# Changing a nanobody against proline racemase, mutant by mutant

The target was proline racemase, possibly a single domain of it, and the binder was a 121-residue nanobody.

Target sequence: MIYDAENTFLWQKDVASVGTGGIDSDVVYLGKGDAVQPLWLAVTVSAPLSDDATVTVETSEKETMAGKKTLGTFTLAKGERKLAAKLPVGVLGYVRVHVAAASGTLGAAKMNAVLVLDTDL

Starting nanobody: QVQLQESGGGLVQAGGSLRLSCAASRSIKRRILSNWYRQPPGMQRELVATIIGYRRILYADSVKGRFTISRDRARNTVYLQMNSLKPEDTGVYYCNAWRILDRSNDFDDYWGQGTQVTVSS

The predicted pose of the binder on its target:
């Protein structure tokens, strides 16, 4: 299985001016239905952030994300460079992340956010 | 514990090629992201390429089309083939692997000691 951008929400995203209003990632289609393996979210930053980053995983039946629901909310703590989180079940088909600073801005960094499947070998 | 050892760095003229190797002391099979970072002189370390498992590959824009990351599972080794090298590619190259464990915010994070790459004009 070869893919560059599959299961990728953010890649080298400049987050320097991201504040409490946040940003939305690209939308990833994961399918709804049978035999979905557990999913892990892997987030990295190129430099320690200036504030905690709240990473909210959202899902919808629609690619537009209309009617979205929250699957989970996770924090990349100020000063840390990596976040790993297991996602709850309940994917409705389409998924994205919303990334926001807790109170200020995230500071000079680039962010990656990708999904990792339990069976990735 | 896993130990990572980089090799293959050196001095090369612009336009040349090098192949870096990152040998792991033992196999890591599940939920592993293997990365190459580089640190240019006087600058922060930056991500160059990521391989998840053996086929899921992502590159920084600055190296896309010139660098190729790959994995030899039998040798527990990750490679970075660097073609069309530019002086801007000069820096210390670090091998990194992180493995997401079974609960959120629980991961192993392994780093090599680095190998110098110098690209002369």
């Amino acid at each position: 299985m070869i893919y560059d951008a599959e299961n990728t929400f953010l890649w080298q995203k400049d987050v320097a001016s991201v504040g409490t209003g946040g940003i939305d990632s690209d939308v990833v289609y994961l399918g709804k239905g049978d035999a979905v393996q557990p999913l892990w979210l892997a987030v990295t930053v190129s430099a320690p952030l200036s504030d905690d980053a709240t990473v909210t995983v959202e899902t919808s039946e629609k690619e537009t994300m209309a009617g979205k629901k929250t699957l989970g909310t996770f924090t990349l703590a100020k000063g840390e460079r990596k976040l790993a989180a297991k996602l709850p079940v309940g994917v409705l088909g389409y998924v994205r992340v919303h990334v926001a600073a807790a109170s200020g801005t995230l500071g000079a960094a680039k962010m990656n956010a990708v999904l990792v499947l339990d069976t990735d070998l | 514990q896993v130990q990572l050892q980089e090799s293959g760095g050196g001095l090369v003229q612009a336009g040349g090629s090098l192949r870096l190797s990152c040998a792991a002391s033992r196999s890591i099979k599940r939920r592993i992201l293997s990365n190459w970072y580089r640190q240019p002189p006087g600058m922060q370390r930056e991500l160059v390429a990521t391989i998840i498992g053996y086929r899921r590959i992502l590159y920084a824009d600055s190296v896309k089309g010139r660098f190729t990351i790959s994995r030899d599972r039998a040798r527990n080794t990750v490679y970075l083939q660097m073609n069309s090298l530019k002086p801007e590619d000069t820096g210390v190259y670090y091998c990194n692997a992180w493995r997401i464990l079974d609960r959120s915010n629980d991961f192993d994070d392994y780093w090599g000691q680095g190998t110098q790459v110098t690209v002369s004009s």

The site lay mostly on strands, where the target presented Trp11, Trp40, Ala42, Thr44, Lys82, Ala84 and Val116, with Asp118 and Asp120 near the chain's end. Numbering is sequential along each chain, not by an antibody scheme. All structures and binding effects here were computed and would need confirming by experiment.

## Lys29Arg, Leu58Glu, Leu101Ile, Phe107Tyr

The first mutant, with arginine in place of Lys29, glutamate for Leu58, isoleucine for Leu101 and tyrosine for Phe107, was predicted to be neutral. In CDR2, Glu58 kept leucine's contact with target Trp11 and added a hydrogen bond to target Asn112, while in CDR3 Tyr107 lost the packing on target Lys82. Gains and losses may have cancelled, and the starting design was kept.

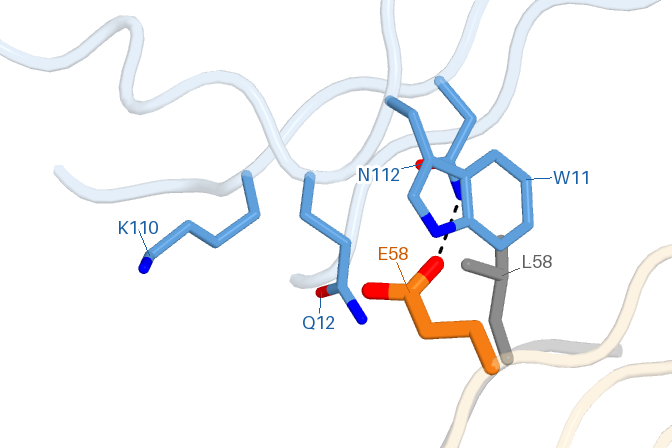
Leu58Glu near target Trp11 and Asn112, with the old binder overlaid on the new pose, the old side chain gray, the new one orange and target residues blue. In every panel, a dashed line is a polar contact in that particular model; the text follows the consensus of the predictions, so the two can differ.

## Arg31Tyr, Tyr54Gln, Arg56Leu, Ile57Val

Tyrosine in place of Arg31, glutamine for Tyr54, leucine for Arg56 and valine for Ile57 gave a predicted loss. Arg31 in CDR1 had formed a salt bridge with target Asp118, and Arg56 in CDR2 another with target Asp120. Neutral side chains could supply neither, which probably contributed.

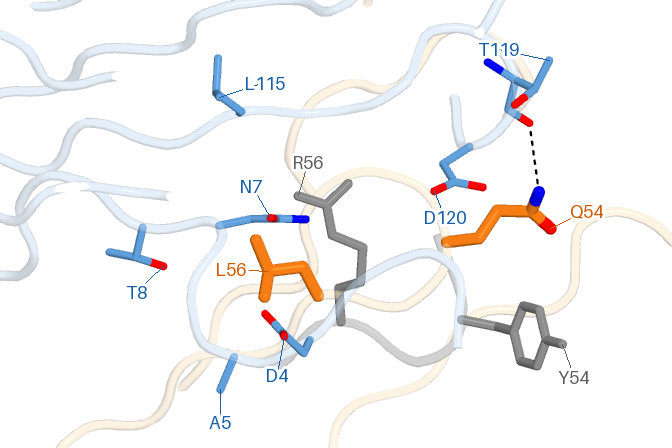
Arg56Leu and Tyr54Gln with target Asp4, Leu115 and Asp120.

## Lys29Asn, Arg56Asn, Leu101Gly, Asn105Glu

Asparagine in place of both Lys29 and Arg56, with glycine for Leu101 and glutamate for Asn105, was predicted to impair binding severely. No reliable pose emerged. Arg56 was a plausible suspect, since asparagine lacks the charge and reach with which it had engaged target Asp120 and the Leu115 backbone.

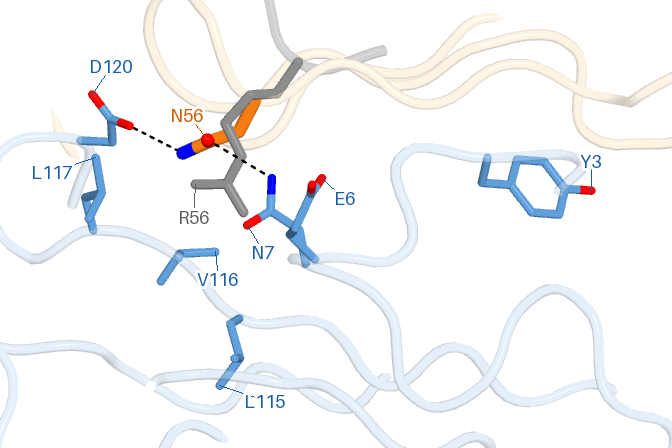
Arg56Asn with target Tyr3, Leu115 and Asp120.

## Ile28Leu, Ile52Val, Trp98Phe, Asn105Arg

A predicted loss followed from leucine in place of Ile28, valine for Ile52, phenylalanine for Trp98 and arginine for Asn105. In CDR3, Trp98 had covered target Ala42, Thr44, Lys82 and Leu83; in the shifted pose, Phe98 reached only Lys82 and Ala84. Position 105 also lost its backbone hydrogen bond to target Ala84, so no single cause stood out.

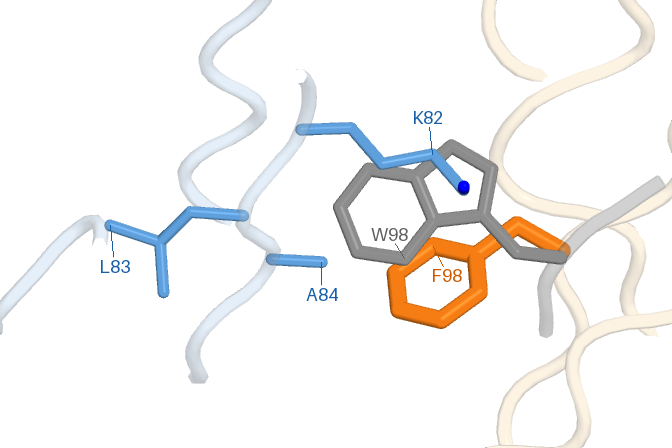
Trp98Phe beside target Lys82, Leu83 and Ala84, with the old binder overlaid on the new pose.

## Tyr54Gly, Ile57Arg, Leu58Lys, Trp98Gln

This mutant carried glycine in place of Tyr54, arginine for Ile57, lysine for Leu58 and glutamine for Trp98, and was predicted to weaken binding. Gln98 merely grazed target Thr44, suggesting that a flexible polar chain covered these strands less well than a ring. Position 54 also lost its backbone hydrogen bond to target Leu121.

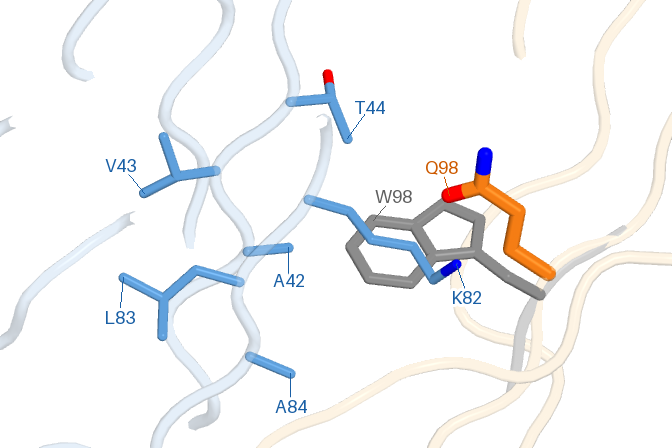
Trp98Gln with target Ala42, Thr44 and Lys82.

## Arg31Ala, Arg56Lys, Leu58Met, Asn105Gln

Alanine in place of Arg31, lysine for Arg56, methionine for Leu58 and glutamine for Asn105 were predicted to destabilize the complex greatly. Ala31 gave up target Trp40, Val116 and Asp118. Lys56 remained positive but left target Asp120 for Ala5, Glu6 and Thr8, hinting that arginine's branched hydrogen-bonding tip mattered as well as its charge.

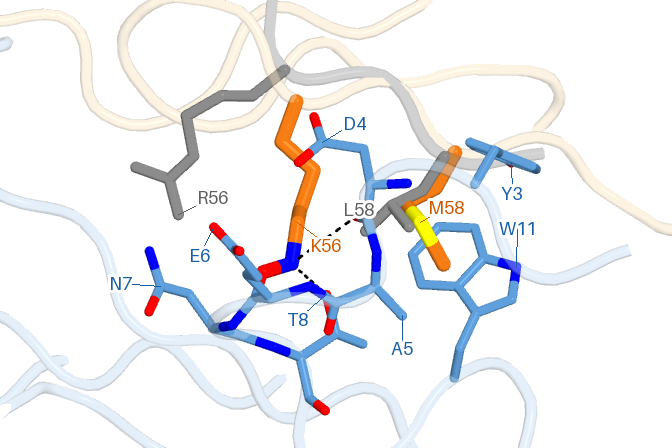
Arg56Lys and Leu58Met with target Ala5, Glu6, Thr8 and Trp11.

## Arg31Ile, Leu33Tyr, Tyr54Leu, Tyr59Ser

With isoleucine in place of Arg31, tyrosine for Leu33, leucine for Tyr54 and serine for Tyr59, the mutant was predicted to be deleterious. Leu33 in CDR1 had rested on target Ala42 and Val116, whereas tyrosine, perhaps too bulky there, lay on Thr44. The salt bridge from binder position 31 and the backbone bond from position 59 to target Trp11 also disappeared.

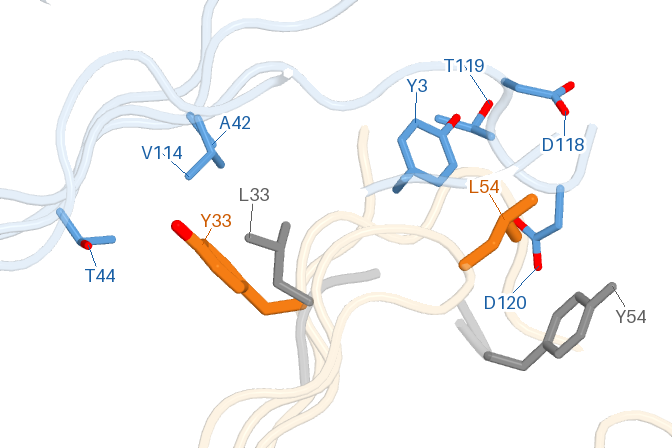
Leu33Tyr and Tyr54Leu with target Ala42, Thr44 and Thr119.

## Ile57Thr

Threonine in place of Ile57, in CDR2, was predicted to improve binding. Isoleucine had only brushed target Tyr3 and Asp4, and threonine made no lasting contact, so the contacts did not explain the gain. A polar group may simply have suited this spot. The mutant became the best design so far.

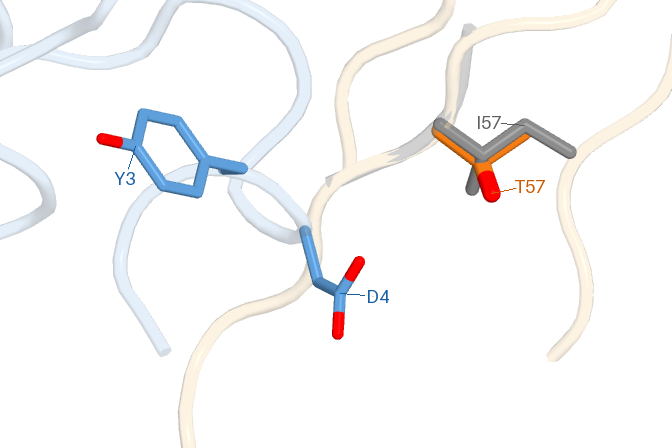
Ile57Thr near target Tyr3 and Asp4.

## Asn105Ile

On that new background, isoleucine in place of Asn105 was predicted to weaken binding. It packed against target Ala85, but the backbone hydrogen bond to Ala84 was lost. Its branched side chain may have disturbed the local CDR3 backbone, and the change was set aside.

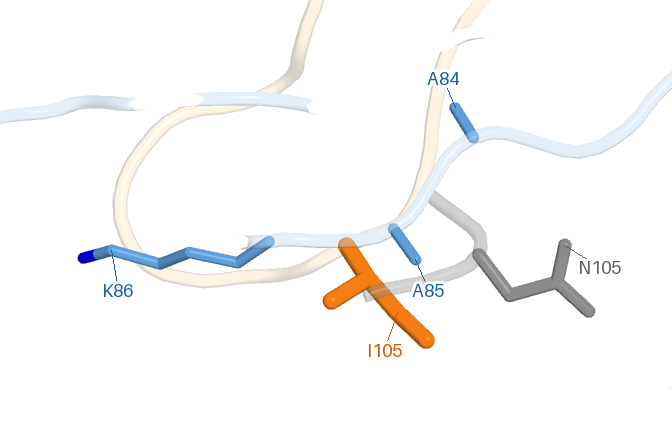
Asn105Ile beside target Ala84, Ala85 and Lys86, with the old binder overlaid on the new pose.

## Thr50Gln, Ile100Phe, Leu101Trp, Ser104Asp

Glutamine in place of Thr50, phenylalanine for Ile100, tryptophan for Leu101 and aspartate for Ser104 brought a predicted loss. The larger CDR3 side chains added little: Phe100 met the same target Trp40, Ala84 and Val116 as isoleucine, and Trp101 hardly reached the surface. Asp104 lost serine's hydrogen bond to the target Lys86 backbone, although binder Asp102 gained a bond to that residue.

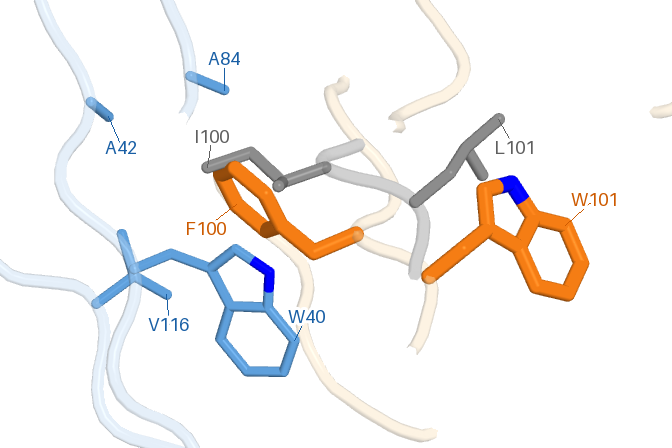
Ile100Phe and Leu101Trp with target Trp40, Ala84 and Val116.

## Arg30Thr, Arg56Pro, Ile100Val, Leu101Val

Threonine in place of Arg30, proline for Arg56 and valine for both Ile100 and Leu101 were predicted to be strongly deleterious. The complex could not be modelled with confidence. Proline could not have reproduced Arg56's bonds to target Asp120 and the Glu6 and Leu115 backbone, and shortening Ile100 may have added to the cost.

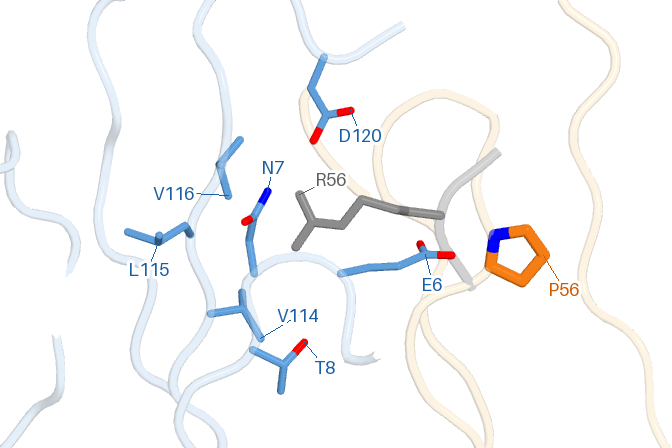
Arg56Pro overlaid on the earlier design's pose, with target Glu6, Leu115 and Asp120.

## Leu33Ala

Alanine in place of Leu33 produced a large predicted loss by itself. The packing on target Ala42 and Val116 vanished, the pose moved, and binder Arg56 lost its salt bridge to target Asp120. Leucine apparently filled a hydrophobic space that helped seat the whole nanobody.

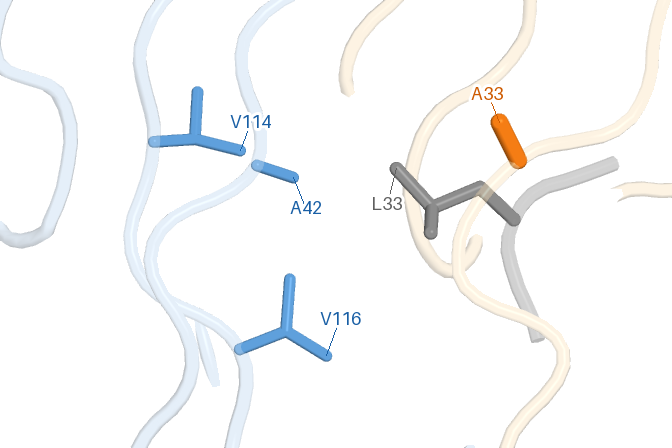
Leu33Ala with target Ala42, Val114 and Val116.

## Ile28Phe, Trp98Phe, Ser104Pro, Asp106Glu

Phenylalanine in place of both Ile28 and Trp98, with proline for Ser104 and glutamate for Asp106, was predicted to strengthen binding. This time Phe98 kept target Ala42, Thr44 and Lys82 and added Ala84, so the smaller ring could fit, depending on the accompanying changes. Pro104 lost the bond to target Lys86 but may have stiffened CDR3; Phe28 and Glu106 made little or no contact. Credit could not be divided, and all four were carried forward.

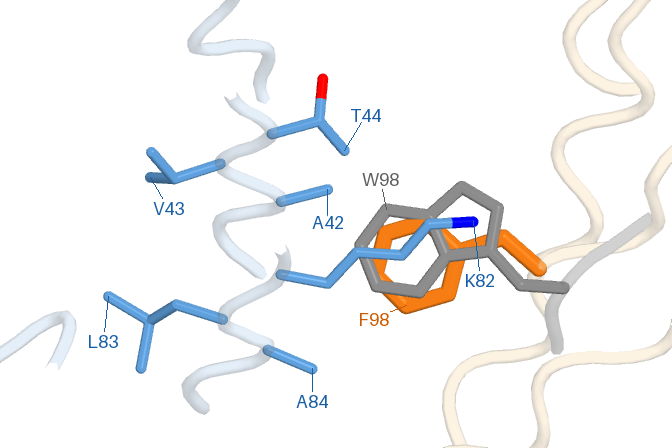
Trp98Phe with target Ala42, Thr44, Lys82 and Ala84.

## Ser34Met, Leu101Gly, Arg103Gly, Asn105Ile

Methionine in place of Ser34, glycine for both Leu101 and Arg103, and isoleucine for Asn105 gave a predicted gain. Met34 and the glycines had no stable target contacts, and Ile105 lay lightly against target Phe74, Ala84 and Ala85. Binder Pro104, however, gained a backbone hydrogen bond to target Lys86, perhaps because the glycines let CDR3 settle. Ile105 may have been tolerated now because Asn105 had already lost its backbone bond. This became the best design so far.

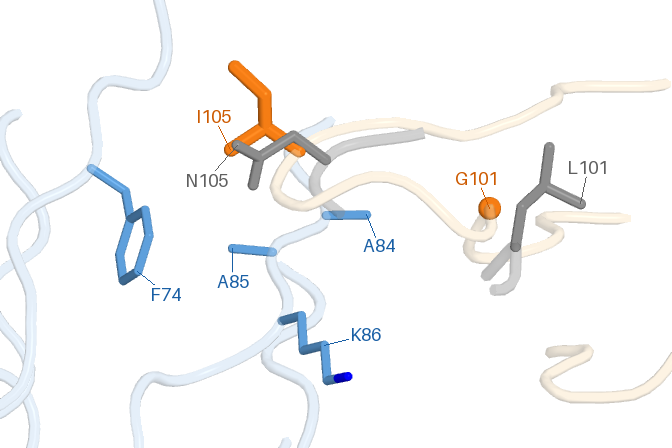
Asn105Ile and Leu101Gly with target Phe74, Ala84, Ala85 and Lys86.

## Arg31Gly, Leu33Gln, Tyr59Leu, Phe98Tyr

Glycine in place of Arg31, glutamine for Leu33, leucine for Tyr59 and tyrosine for Phe98 were predicted to impair binding sharply. No trustworthy pose was found. Removing the side chain that lay on target Trp40 and putting a polar one against target Ala42 could each have undermined CDR1's packing.

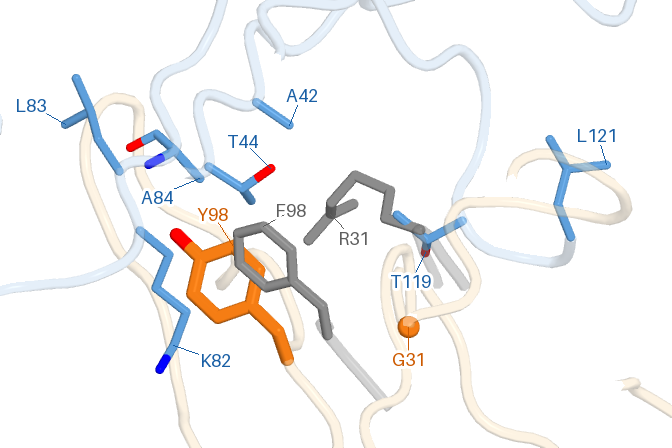
Phe98Tyr and Arg31Gly with target Ala42, Thr44, Lys82 and Leu121.

## What the target wants from a binder

The best design overall carried Phe28, Met34, Thr57, Phe98, Gly101, Gly103, Pro104, Ile105 and Glu106. It had a confidently modelled interface and a large predicted gain over the start.

Final sequence: QVQLQESGGGLVQAGGSLRLSCAASRSFKRRILMNWYRQPPGMQRELVATIIGYRRTLYADSVKGRFTISRDRARNTVYLQMNSLKPEDTGVYYCNAFRIGDGPIEFDDYWGQGTQVTVSS

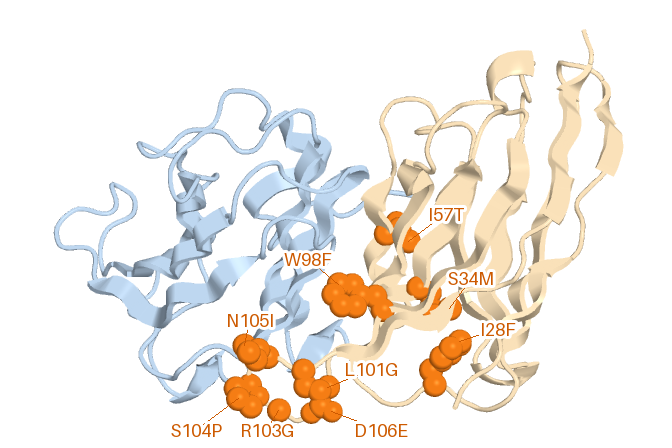
The final complex, with the target pale blue, the binder pale orange and side chains that differ from the start as orange spheres.

The predictions favored nonpolar cover for the target's strands: leucine at binder position 33 on Ala42, an aromatic ring at 98 across Ala42, Thr44, Lys82 and Ala84, and isoleucine at 100 on Trp40, Ala84 and Val116. Binder Ile52 also lay on target Val116, while Leu47, Leu58 and Tyr59 met target Trp11.

Around this patch, they favored arginine at 56, linking target Asp120 to nearby backbone, and at 31, lying on target Trp40. Every mutant replacing either was predicted to weaken binding, though always alongside other changes. Binder Asn96, Phe107 and Asp109 engaged target Lys82, and the CDR3 backbone paired with target Lys86.

The clearest thing to avoid was shrinking Leu33. With less certainty, the predictions also disfavored polar side chains at 33 and 98 and extra bulk at 100 and 101. Changes at 98 and 105 needed to be judged together with the rest of the design.